Researcher: The target is L-threonylcarbamoyladenylate synthase from Pseudomonadota.

Target sequence: MLERHLPLPWGRLILYPSETQYALGCHPLDRAALRLLDAAKGRSGKPYLMLIPDLAALPRFVKLDARLAAEVAKLTEQHWPGPLTLVLPAQPWLPVELTAGSGTVGVRVSSDPVAASIARAWGGVVSTSANRSGQPPAEQGEEAARQWGELVDLAWIDTPRHAPPSTVAAWRGTGWQVLRQGAVQVQDDADQN

Starting minibinder: MREPTFLFRFTLPDGKRVTVRFDVTVPDDDGGEDDEELADELLEIAIELYQESEREVEEAERR

Folding the sequences together gives this model.
Amino acid sequence: MLERHLPLPWGRLILYPSETQYALGCHPLDRAALRLLDAAKGRSGKPYLMLIPDLAALPRFVKLDARLAAEVAKLTEQHWPGPLTLVLPAQPWLPVELTAGSGTVGVRVSSDPVAASIARAWGGVVSTSANRSGQPPAEQGEEAARQWGELVDLAWIDTPRHAPPSTVAAWRGTGWQVLRQGAVQVQDDADQN
Amino acid sequence: MREPTFLFRFTLPDGKRVTVRFDVTVPDDDGGEDDEELADELLEIAIELYQESEREVEEAERR
Repeated sequence: MLERHLPLPWGRLILYPSETQYALGCHPLDRAALRLLDAAKGRSGKPYLMLIPDLAALPRFVKLDARLAAEVAKLTEQHWPGPLTLVLPAQPWLPVELTAGSGTVGVRVSSDPVAASIARAWGGVVSTSANRSGQPPAEQGEEAARQWGELVDLAWIDTPRHAPPSTVAAWRGTGWQVLRQGAVQVQDDADQN
Repeated sequence: MREPTFLFRFTLPDGKRVTVRFDVTVPDDDGGEDDEELADELLEIAIELYQESEREVEEAERR
């Protein structure tokens, strides 16, 4: 069970930088905040991404068997911390708002020092792009914080963030499927068949 | 030079919202360990302010 170490009321959002883009997020167990994100971003039936502090945090969020644990360790050895997101089987206690009913959750260990600090403080933090649906990404976090108003209780605003989104790889029981190719190169196991 | 801003909001016992703003000047060429340490320190301050505010609200509600 994740413990709440940062002192935000339920239903409040945070704004922070990552190594890719500014992220709008919340505590991963904050169902009220997750519903706000659902309304603003539109649900696509895909799980949210969360940033975790390190590999040791995975079992809190992810159902790992010995093979998957080994495959995750191998894939992330050279890429975490960094812009690689893994979609992995979710623990059954995670909110449906986080998993979108998919039985999976996205995880990444961020290389951004601010994102890392937040993930460490909470044991994990939800990460989405910091724009409302249908609007371009804000150049700076200050504009995003203003757009969300009083719902953002914690904001870290620094230089603009405009790196490409992370590479996304999903575990398919026997191998990885690349769902989005960013800068981190991941071998799509379907291509090896 | 970079000038990051950290904002933290909390509620006073009378229901008013307070925003604390830190404006910091940091060198461009040192973004790793020093940024993480700064973030940790500012997050600790935010936690302390929130916890004190929550204690004050709880005491007011008990009266």

Modeller: All structures and changes in binding here come from computation, not measurement.

Researcher: What happens with R9→M, E36→V and L42→F together in the binder?

Modeller: The modelled interface deteriorates. On the binder's first strand, M9 keeps the backbone hydrogen bond to target D153 but loses arginine's bond to the V152 backbone. On the helix, V36 trades a salt bridge with target R120 for packing on S117, A121 and W156, while F42 loses leucine's contact with W156. The whole binder also shifts, so no single mutation can be blamed.

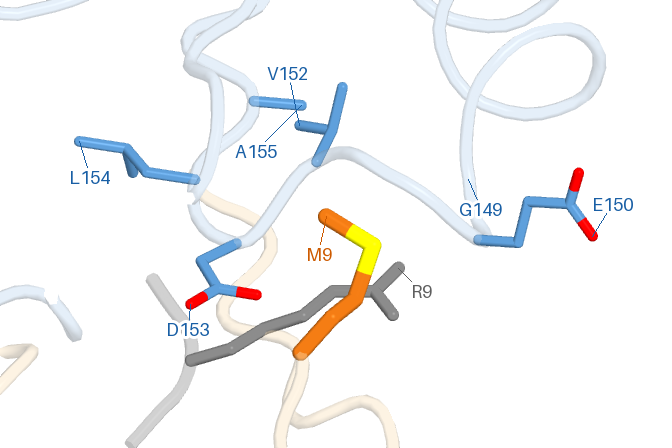
R9→M near target V152, D153 and L154, with the old side chain gray, the new one orange and target residues blue. These views use one predicted model apiece and draw its polar contacts as dashes; only those that persist from model to model count as bonds in the text.

Researcher: And R9→W alone?

Modeller: Predicted binding is much weaker. Arginine lay against target D153 and hydrogen-bonded to V152, whereas with tryptophan the binder has no reliable placement. A broad, rigid ring may not fit where a flexible polar chain did.

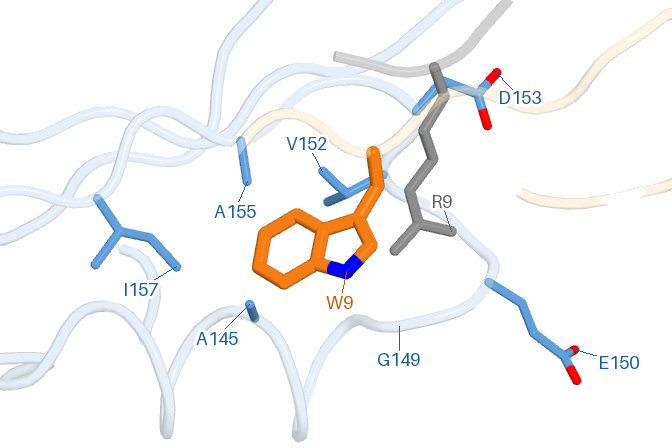
R9→W near target E150, V152 and D153.

Researcher: What about E3→R, near the start of that strand?

Modeller: It is predicted to be harmful. Glutamate only grazed target I157, and arginine finds no lasting partner. Its neighbours R2 and P4 lose packing on target T159 and D158, while other strand contacts form. The strand may settle differently, but the cause is unclear.

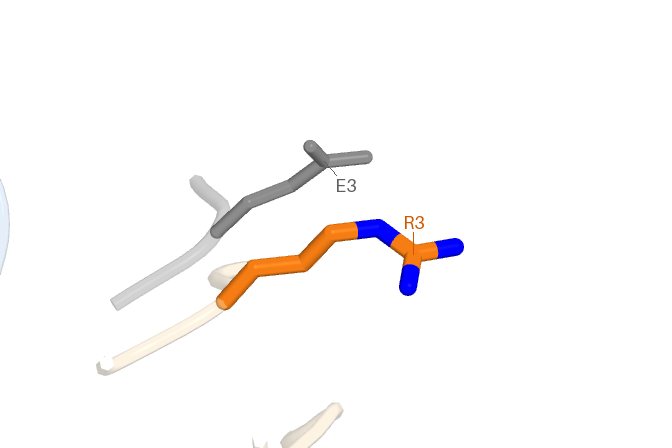
E3→R, with no target residue close enough to be drawn.

Researcher: How does A39→R on the helix fare?

Modeller: It is far inferior by the score. Alanine tucked against target V114 and W156, and with arginine no dependable complex emerges. That snug, nonpolar spot probably has no room for a long, charged side chain.

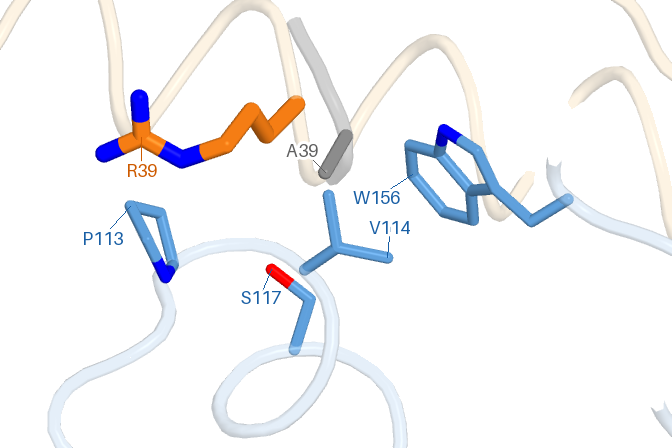
A39→R near target P113, V114, S117 and W156.

Researcher: What does L7→E do on the first strand?

Modeller: The modelled interface deteriorates sharply. Leucine paired with target A155 through the backbone and also packed against it. With glutamate, the binder's position becomes uncertain. Glutamate could make the same backbone bond, so the likely trouble is a charge replacing nonpolar cover over the paired strands.

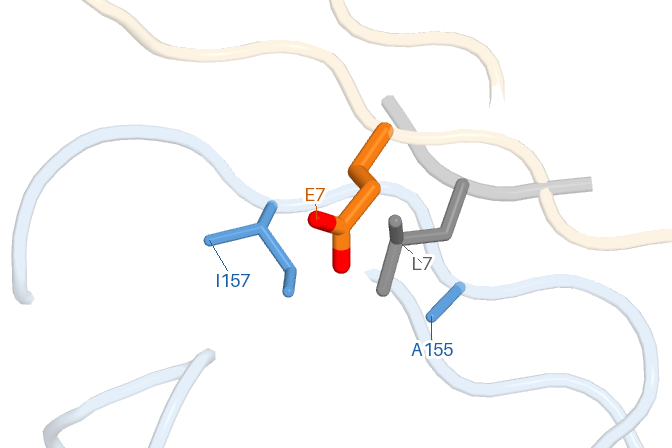
L7→E beside target A155 and I157.

Researcher: And P4→V on the same strand?

Modeller: Predicted binding is much stronger, and this becomes the parent sequence. Proline packed on target D158, while valine only brushes W156, I157 and D158. Binder T5 and L7 gain packing on target I157, and F8 on L154, though F6 and A39 lose contacts. Some of those gains also appeared in inferior designs, so they are an incomplete explanation. Valine favors strand geometry and restores the backbone NH that proline lacks, which plausibly steadies the strand.

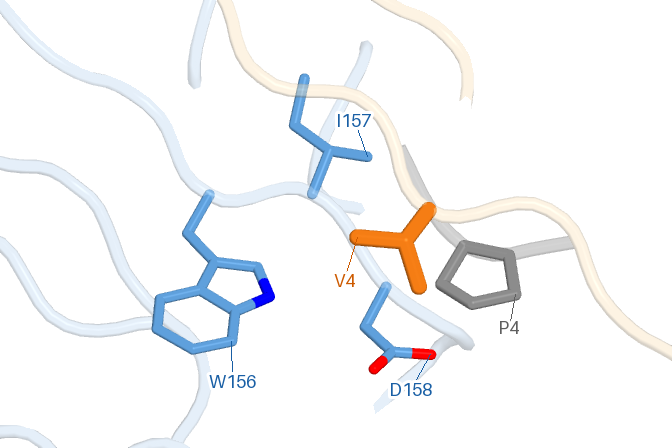
P4→V beside target W156, I157 and D158.

Researcher: With V4 in place, what about E54→R, late in the helix?

Modeller: It is predicted to be very harmful. Neither side chain holds a contact with the target. Elsewhere, binder L7 and F8 lose their packing on target I157 and L154, and binder D35 comes near the like-charged target D158. The contacts do not reveal how this mutation would cause that.

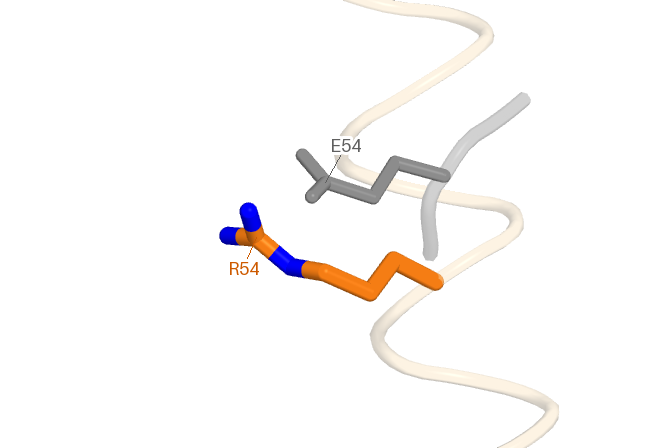
E54→R, with the old binder laid onto the new pose and no target residue close enough to be drawn.

Researcher: What comes of R21→K on the second strand?

Modeller: Predicted binding is essentially unchanged, and the parent sequence stays. Arginine formed a salt bridge with target E142, which the shorter lysine does not maintain. That bridge apparently contributes little.

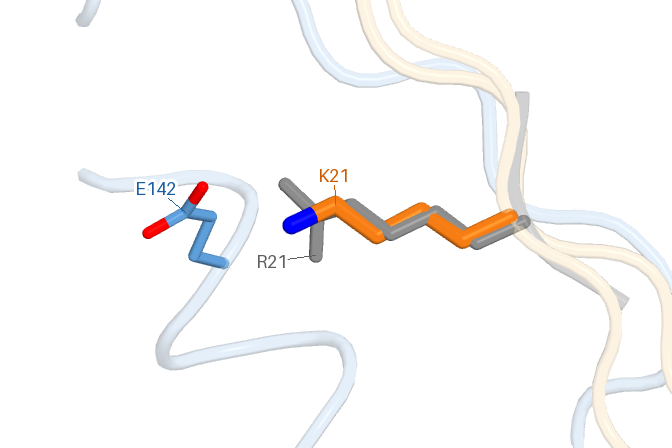
R21→K near target E142.

Researcher: How about T5→I on the first strand, with I47→A and Y50→G on the helix?

Modeller: That design is inferior by the score. I5 keeps the backbone bond to target I157 but loses threonine's packing there. Binder I47 and Y50 rested on target P7, with Y50 also reaching L8, and their small replacements hardly reach P7. Losing cover on this nonpolar loop could be costly, but the three effects cannot be separated.

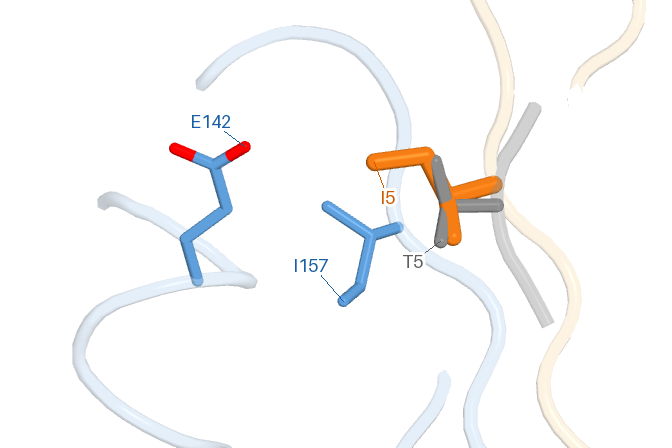
T5→I near target E142 and I157.

Researcher: And R2→Y, T5→F and F6→L, all on the first strand?

Modeller: Predicted binding is far weaker, with no trustworthy arrangement of the two proteins. In the parent sequence, R2 forms a salt bridge with target D158, T5 pairs with I157, and F6 packs on W156. Removing the charge, crowding the strand or losing the aromatic contact could each contribute.

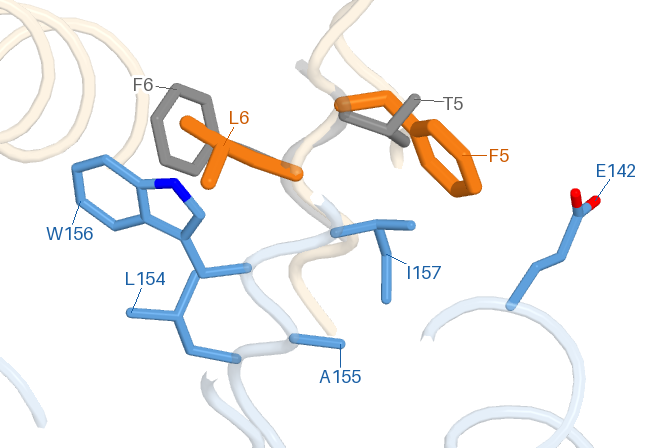
T5→F and F6→L near target L154, A155, W156 and I157.

Researcher: What of V4→M and T5→K on the strand, plus D40→Q on the helix?

Modeller: The modelled interface deteriorates greatly. M4, like valine, makes only glancing contact. K5 keeps the backbone bond to target I157 and gains a salt bridge with E142, but no longer packs on I157. Neutral Q40 loses both aspartate's hydrogen bond to target S117 and its salt bridge with R120, and binder L42 comes off W156. Whichever loss matters most, the new bridge does not make up for it.

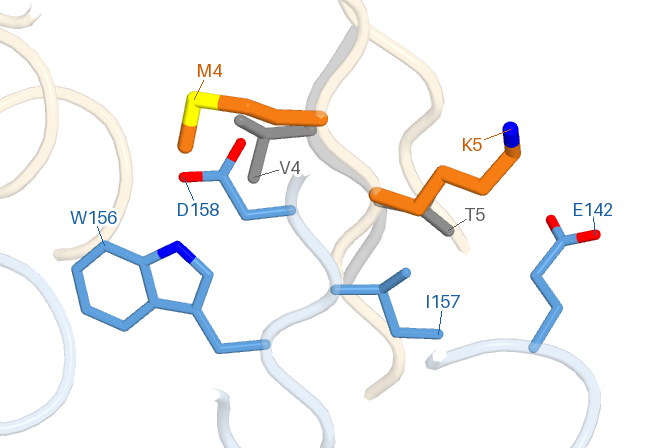
T5→K and V4→M near target E142, W156, I157 and D158.

Researcher: How do F8→L and R9→N on the strand combine with E36→L on the helix?

Modeller: They are predicted to be harmless, with no gain to carry forward. Leucine at 8 packs on target L154 as phenylalanine did. N9 loses arginine's contacts with target G149 but keeps the hydrogen bonds to V152 and D153, so a small polar residue can apparently serve here. L36 exchanges the salt bridge with target R120 for packing on P113, A116, S117 and R120, possibly an even trade.

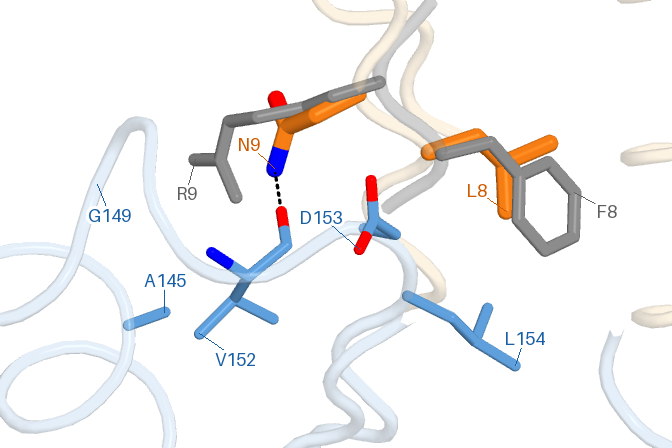
R9→N and F8→L near target G149, V152, D153 and L154.

Researcher: What about R17→H on the second strand, with A46→M and E56→A on the helix?

Modeller: The modelled interface improves, and all three enter the parent sequence. H17 gives up arginine's contacts with target E150 and its salt bridge with D153, but also ends a close approach to the positive target R12. M46 reaches target L154 and W156, where alanine made no steady contact. Position 56 stays off the interface. Methionine covering that hydrophobic patch and relief of repulsion are both plausible causes, though neither is isolated.

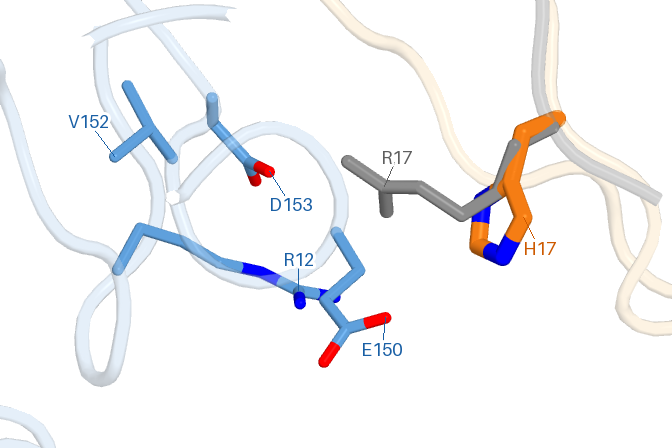
R17→H near target R12, E150, V152 and D153.

Researcher: On that background, what do T11→P on the first strand and Q51→E and E54→R on the helix do?

Modeller: The design is about level by the score, so the parent sequence stands. P11 loses threonine's faint contact with target R12, E51 packs on target P7, which glutamine only skimmed, and R54 again has no steady partner. The earlier penalty for E54→R therefore seems to depend on the surrounding sequence.

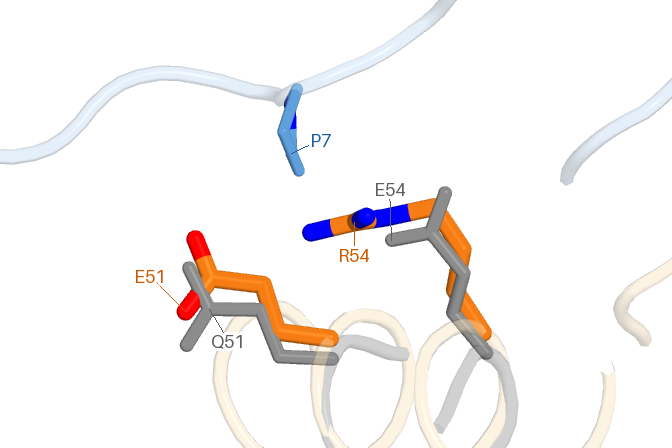
Q51→E and E54→R, with target P7.

Researcher: And F22→W on the second strand, with E36→D and Y50→G on the helix?

Modeller: Predicted binding hardly changes, and these are not kept. Position 22 stays clear of the target. The shorter D36 loses the salt bridge with target R120, and G50 gives up the packing on P7 and L8. Meanwhile, binder A39 gains a backbone hydrogen bond to target S117, and L43 packs on A121. These gains may compensate, or the lost contacts may matter little.

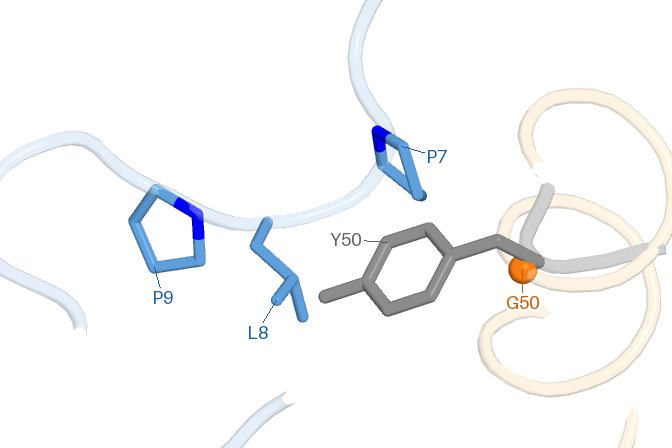
Y50→G near target P7, L8 and P9.

Researcher: Which design is best overall?

Modeller: The one carrying P4→V, R17→H, A46→M and E56→A. Its predicted binding is much stronger than the starting design's, and its interface is modelled with confidence.

Final sequence: MREVTFLFRFTLPDGKHVTVRFDVTVPDDDGGEDDEELADELLEIMIELYQESERAVEEAERR

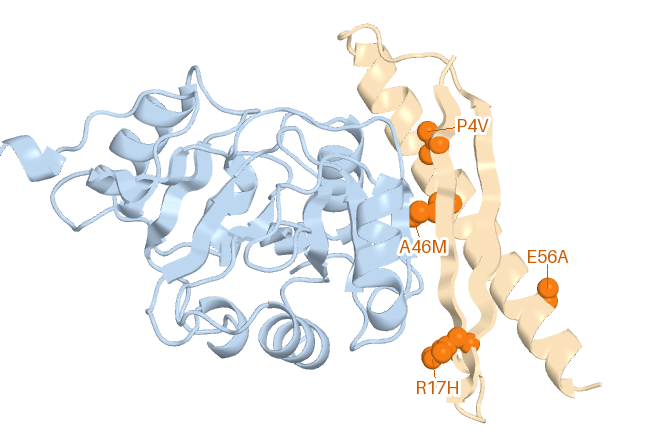
The whole final complex, with the target pale blue, the binder pale orange and side chains that differ from the start as orange spheres.

Researcher: What does this target want from a binder?

Modeller: The predictions favor a strand whose positions 5, 7 and 9 pair through the backbone with target I157, A155 and D153. They prefer valine to proline at 4, a nonpolar side chain at 7, and a flexible or small polar one at 9.

Beside that strand, they favor hydrophobic cover for target L154 and W156, supplied by binder V4, F6, F8, L42, L43 and M46, with a small residue at 39. Binder I47 and Y50 cover the target's P7 loop, although Y50 can be dispensable.

Among the charged contacts, binder R2 with target D158 and binder D40 with target S117 and R120 look worth keeping, though they were only changed alongside other mutations. The salt bridges from binder R21 and E36 appear optional.

The predictions argue against glutamate at 7, tryptophan at 9 and arginine at 3 or 39. They also suggest caution with arginine at 54 and, more tentatively, with positive charge beside target R12.